Shikimate kinase presented a binder with a chemically mixed surface. Aromatic and aliphatic side chains on its helices lay beside loops rich in charged groups and backbone polarity, so a partner had to cover the greasy parts without stranding the polar ones. The starting design was an 84-residue minibinder that met this bacterial enzyme with two helices. All structures and binding outcomes described here came from a model, and none was measured.

Target sequence: MNIVLTGLRGSGKTQLGKNLAKKLKWKFVDSDNKIEKEEKKKIAKIVDLKGWEYFRAKESEVIAKIATLDNTVIATGGGAIIDKDNEIELKKNGKIIYLYRQPKDFIKYIKDDPNRAPLTNQETLEEEIAQLYKERNDRYIKSSNLIFHRTDDFDKDADELIQKLGLEV

Starting binder sequence: MSEEERERAIRSAEIVLELYKKFLERLVRRLEEVEDQIDEAEKSGDEEKLAELQEEEDGLKDLIDMVMFLIERQEEYLESLKNQ

The predicted pose of the binder on its target:
């Protein structure tokens, strides 16, 4: 079986995932790193050169491959589980763990936009992103087998998660 | 919906889509800058700067992913208007 960590990238998926995999003596795979390795480019460069549609297609391709693994901790990008086909593939052999943590403030990047001419106004873009974040939180919850509240201690968090899942070390 | 209302809705939706795309372009440029700075901080061994930059990188990646989803939804909406 696999363990799939979902949620925002700032939730500590990679750090907790590596710690968890080490304790279980399982493999660790980060889908973003897998994409970058196959493309030999950072995600920012992939999106810049080939566009966001290409990146999403590559992400789904990578997810389909890693979902077939066994005894693997899989950390996904924030949007990966939102795609229904990706959710279906990951659930075939995996338990979905939503790592809940309060997000960082995104408003800085919206307000610093030199093209502040709004669709309607700057506040409208902020409101749409806040609403999308709320929708994503609901999707992370609905797709999950377990919601896990992170602490500041990755080692303790990994031990607790192993216990909650009834896994052997 | 009248043909005039539909044409107005299409033009409005196209303006929204263009604003999202411009915002995405800026976020991608900032992410590239941050990733270059991470490489520099790793070489210099400045651990405090590295941690700060990695936090910014995560935030940018999350925001980029959300804006890509807004673009996708807006494109679907625009197509639905054109097919009415």
């Amino acid at each position: 079986m696999n363990i799939v960590l979902t949620g925002l990238r700032g939730s500590g998926k990679t750090q907790l995932g590596k710690n968890l995999a080490k304790k279980l003596k399982w493999k660790f795979v980060d889908s973003d790193n897998k994409i970058e390795k196959e493309e030999k480019k950072k995600i920012a460069k992939i999106v810049d050169l080939k566009g966001w549609e290409y990146f999403r297609a590559k992400e789904s391709e990578v997810i389909a491959k890693i979902a077939t693994l066994d005894n693997t901790v899989i950390a996904t990008g924030g949007g990966a589980i939102i795609d229904k086909d990706n959710e279906i593939e990951l659930k075939k052999n995996g338990k979905i763990i939503y790592l809940y943590r309060q997000p960082k403030d995104f408003i800085k990047y919206i307000k610093d936009d030199p093209n502040r001419a709004p669709l309607t106004n700057q506040e409208t873009l902020e409101e749409e992103i806040a609403q999308l974040y709320k929708e994503r939180n609901d999707r992370y919850i609905k797709s999950s087998n377990l919601i896990f509240h992170r602490t500041d201690d990755f080692d303790k968090d990994a031990d607790e998660l192993i216990q909650k899942l009834g896994l052997e070390v | 919906m009248s043909e005039e209302e539909r044409e107005r809705a299409i033009r409005s939706a196209e303006i929204v889509l263009e604003l999202y795309k411009k915002f995405l372009e800026r976020l991608v440029r900032r992410l590239e800058e941050v990733e270059d700075q991470i490489d520099e901080a790793e070489k210099s061994g400045d651990e405090e700067k590295l941690a700060e930059l990695q936090e910014e990188e995560d935030g940018l990646k999350d925001l980029i992913d959300m804006v890509m989803f807004l673009i996708e939804r807006q494109e679907e909406y625009l197509e639905s208007l054109k097919n009415q």

Each trial altered the baseline, the best design up to that point. Replacements were always made in the binder, whose contact partners belonged to the target.

The first trial combined F23V, E32I and E72Y. F23 had rested against the target's Y109, I110 and L125, E32 near the like-charged D48, and E72 against W52. The set was predicted to be tolerated, and the baseline stood. V23 reached only L125, I32 met A44 and K45, and Y72 stayed on W52. Relief of repulsion may have offset the lost aromatic contact.

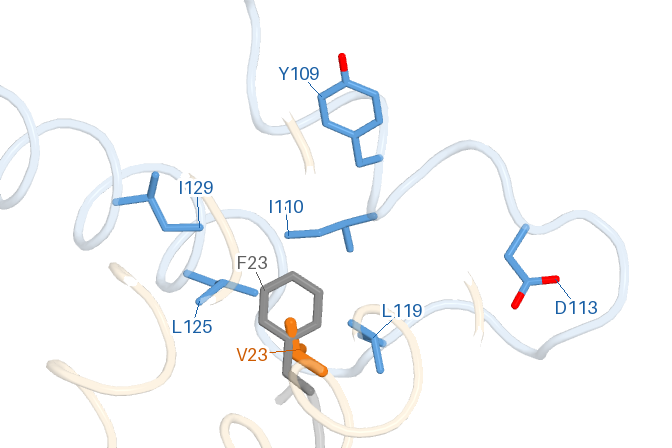
F23V beside target Y109, I110 and L125, with the old side chain gray, the new one orange and target residues blue. In every panel, a dashed line is a polar contact in that particular model; some don't hold up in repeat predictions, and the text doesn't count them.

Next came R26N, L60Y and I71V. R26 had formed a salt bridge with the target's D113 and touched P114, L60 had leaned on Y109, and I71 had no lasting partner. This variant scored level with the baseline and was set aside. N26 hydrogen-bonded to D113, Y60 remained against Y109 and V71 reached W52, so the old partners were largely preserved.

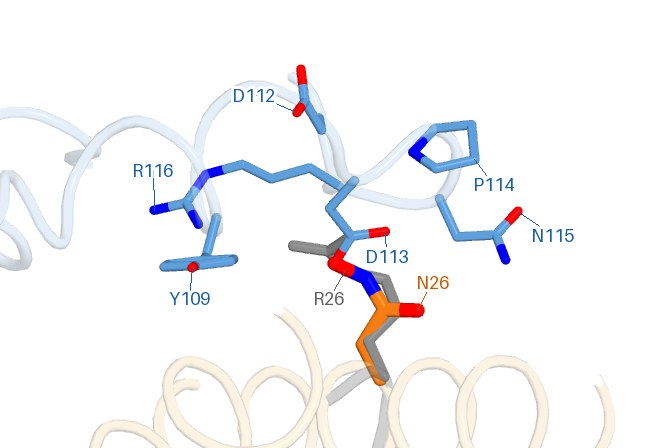
R26N near target D113 and P114.

R26Y then replaced the same D113-bound arginine on its own. By the model, binding was about as likely as before. The tyrosine hydrogen-bonded to the target's D113 and touched R116, suggesting that a positive charge was unnecessary here.

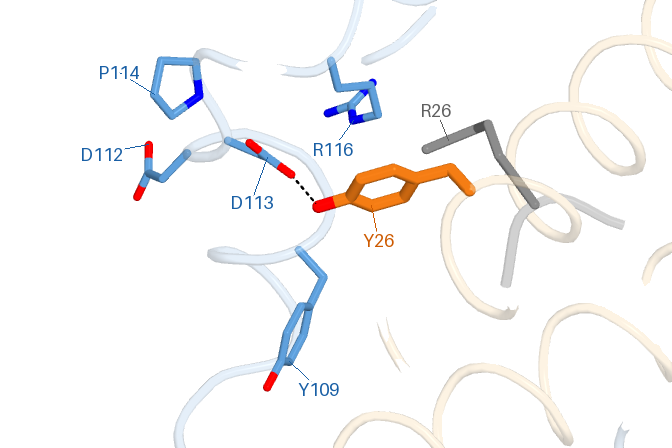
R26Y with target D113, P114 and R116.

D58A shortened an aspartate that lay against the target's R9. The prediction hardly moved. Alanine still touched R9, and the carboxylate apparently contributed little in this pose.

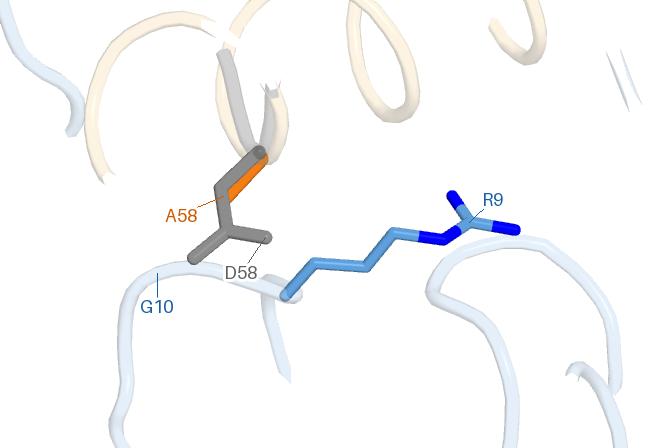
D58A beside target R9 and G10.

S12T, D58L and L63R were tried together. S12 had no consistent contact, D58 adjoined the target's R9, and L63 sat among F106, Y109 and I129. The combination was predicted to be severely damaging and was discarded. The binder shifted, leaving T12 still unpartnered, L58 against G10 and R63 touching only Y109. A charge forced into a hydrophobic cluster was the likeliest cause, although L63R was never tested alone.

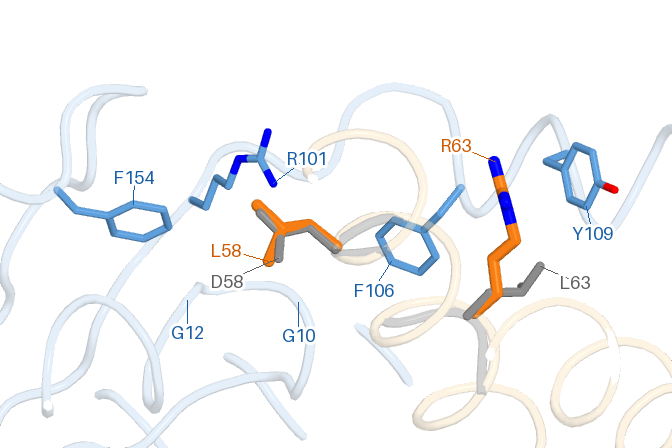
L63R and D58L near target G10, F106 and Y109, with the old binder overlaid on the new pose.

Another trial joined V16I, D62W and R73E. V16 had no steady partner, D62 touched the target's L8 and F106 while salt-bridging and hydrogen-bonding to R9, and R73 paired with E135. The result scored alongside the baseline, which was retained. I16 stayed free, W62 lay among L8, P103, F106, I129 and Y133, and E73 faced the like charge of E135. New hydrophobic burial perhaps balanced the electrostatic losses.

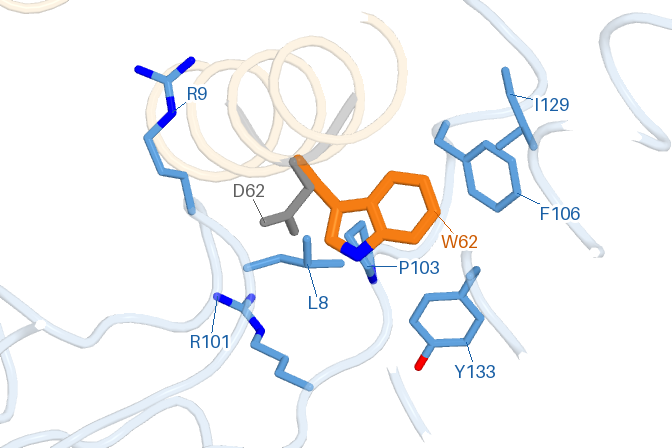
D62W among target L8, P103, F106, I129 and Y133, with the old binder overlaid on the new pose.

R26S put a small side chain in place of the arginine contacting the target's D113 and P114. It was predicted to be tolerated. Serine merely grazed N115, so, taken with the asparagine and tyrosine variants, the contact with D113 appeared dispensable.

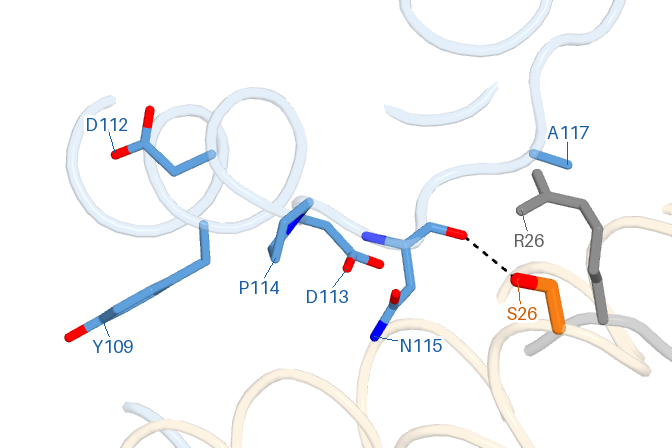
R26S near target D113, P114 and N115.

R73Q neutralized the binder's partner for the target's E135. The model found this design neither more nor less likely to bind. Glutamine made no persistent contact, implying that this salt bridge also mattered little.

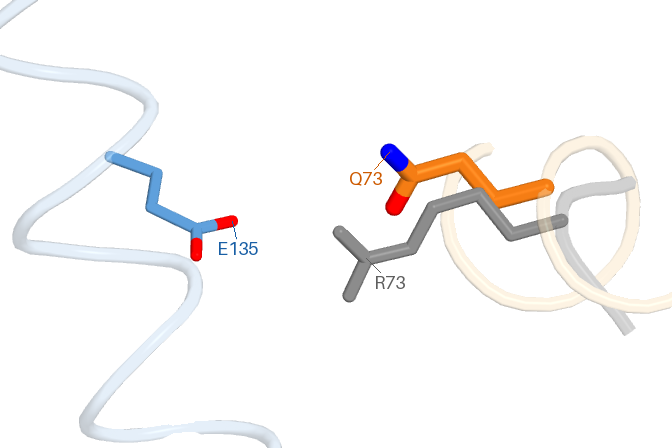
R73Q opposite target E135.

G59D and K61E followed. G59 had only brushed the target's F106, while K61 lay against R9 and made a backbone hydrogen bond with it. The pair was predicted to be advantageous and became the baseline. D59 formed a salt bridge with K104 and touched Y109, and E61 formed one with R9. Acids plausibly suited these basic loops, though the contribution of each could not be separated.

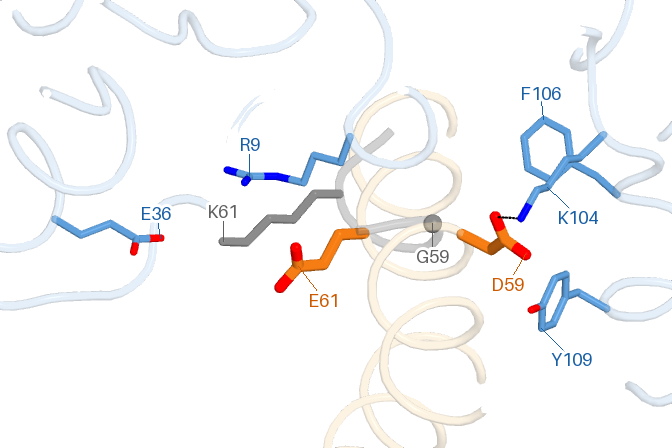
G59D and K61E with target R9, K104, F106 and Y109.

A51R lengthened a residue that had no regular contact with the target. It scored above the baseline and was carried forward. R51 only skimmed the target's D152, but the binder settled differently: its Y20 regained a hydrogen bond to E128, L27 met Y109, and D59 lost its bridge to K104. The arginine's own contact did not explain the gain, which may have come from the repositioning.

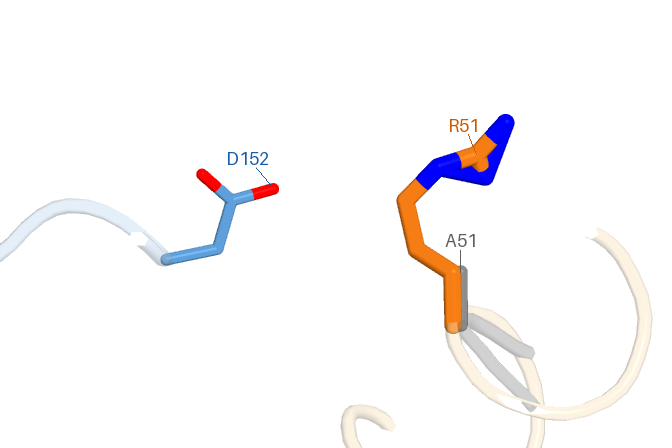
A51R near target D152, with the old binder overlaid on the new pose.

D58E and D65E extended two acids. D58 by then engaged the target's R101 and bridged to R150, while D65 touched L8 and R9 and hydrogen-bonded to the R9 backbone. The prediction was essentially unchanged, and the aspartates stayed. E58 added a salt bridge to R101 and E65 a hydrogen bond to the G78 backbone. Either length of acid seemed adequate.

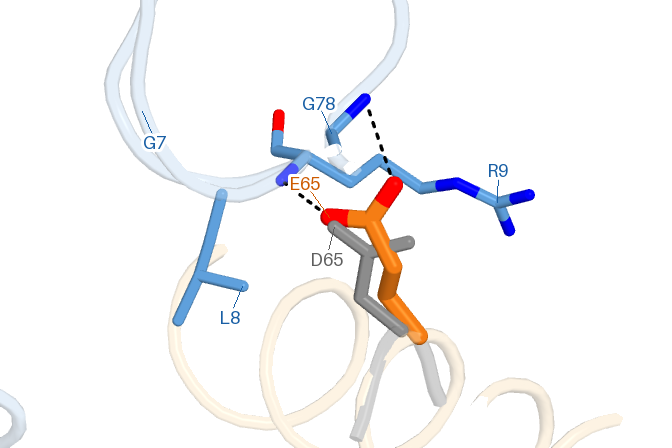
D65E beside target L8, R9 and G78.

L60I introduced an isomer of the leucine resting on the target's Y109. The variant scored about even with the baseline and was not kept. Isoleucine held the same contact, as tyrosine had, suggesting that the exact shape mattered little.

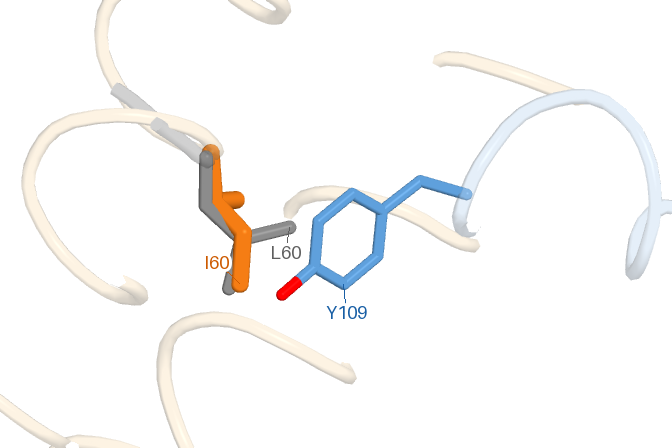
L60I against target Y109.

M66I altered a methionine lying against the target's L8, L132 and Y133. By the model, this design was more likely to bind, and it became the baseline. Isoleucine preserved those contacts and added I129. Its branched, less flexible side chain probably fitted the hydrophobic hollow more closely.

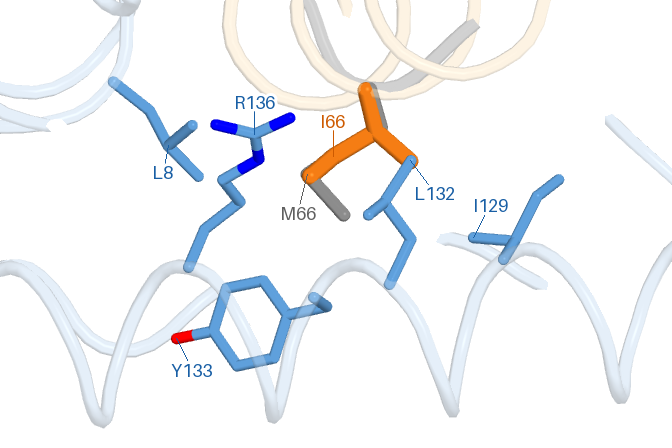
M66I among target L8, I129, L132 and Y133.

D65L was paired with E75M. D65 had been hydrogen-bonded to the backbone of the target's R9, and E75 to W52. This variant scored far below the baseline and was dropped. The pose changed, L65 moved to I43 and W52, M75 lacked a stable partner, and the binder's D58 lost both R101 and R150. Removing a polar anchor on the R9 loop may have dislodged the helix, but neither replacement was isolated.

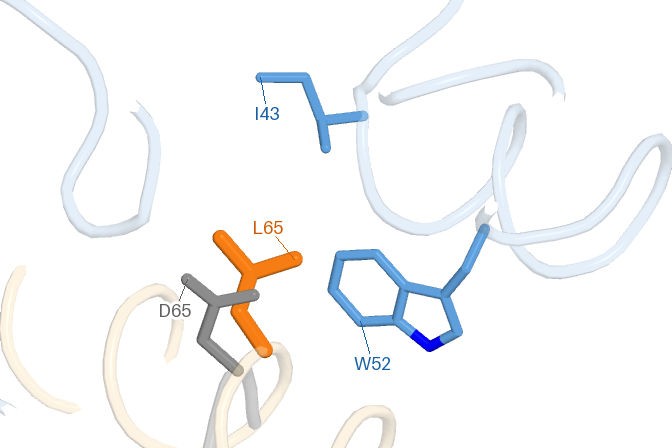
D65L near target I43 and W52, with the old binder overlaid on the new pose.

L19R, F69G and E75T were then made together. L19 had lightly touched the target's N115, A117 and P118, F69 had covered G78, G79, L132 and R136, and E75 had hydrogen-bonded to W52. The set was predicted to be advantageous and was adopted. R19 hydrogen-bonded to the backbone of N115, R116 and A117, G69 kept only faint contact with L132 and R136, and T75 rested on W52. The binder's I66 also reached R136, and L70 reached I129. Arginine may have satisfied the loop's carbonyls while the missing ring allowed a closer approach, but the credit belonged to the set.

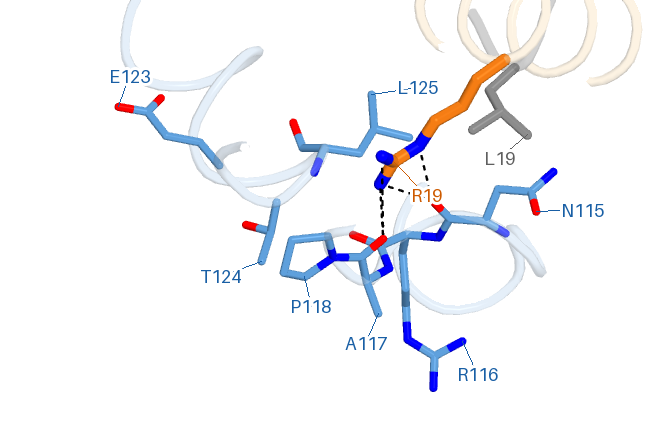
L19R beside target N115, R116 and A117.

The best design overall thus carried L19R, A51R, G59D, K61E, M66I, F69G and E75T. It scored far above the start, with a confidently predicted interface.

Final binder sequence: MSEEERERAIRSAEIVLERYKKFLERLVRRLEEVEDQIDEAEKSGDEEKLRELQEEEDDLEDLIDIVMGLIERQTEYLESLKNQ

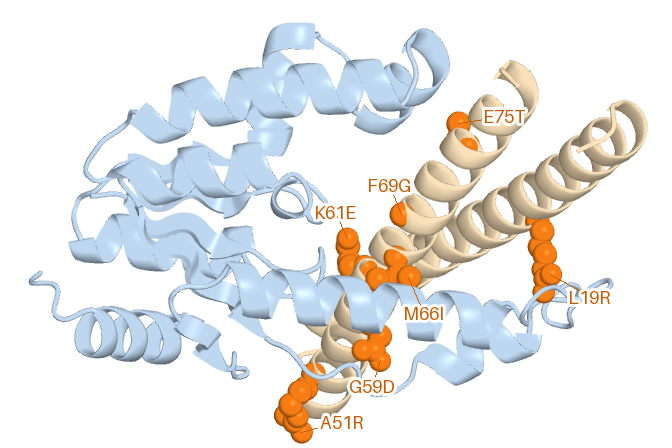
The final complex, with the target pale blue, the binder pale orange and side chains differing from the start as orange spheres.

Taken together, the predictions favored a hydrophobic center bordered by complementary polar groups. Binder L63 and the branched I66, supported by F23 and L70, covered the target's F106, Y109, I129, L132 and Y133. Acids at binder positions 58, 59, 61 and 62 faced the target's R9, R101, K104 and R150, although 58 and 62 had accepted neutral residues in the starting background. An acid at 65 held the R9 backbone, and arginine at 19, introduced with a small residue at 69, held the N115–A117 loop. Arginine at 51 was favored without a clear contact, whereas positions 26, 60 and 73 were permissive. The changes to avoid, each inferred from a combined trial, were a charge at 63 and a hydrophobic side chain at 65.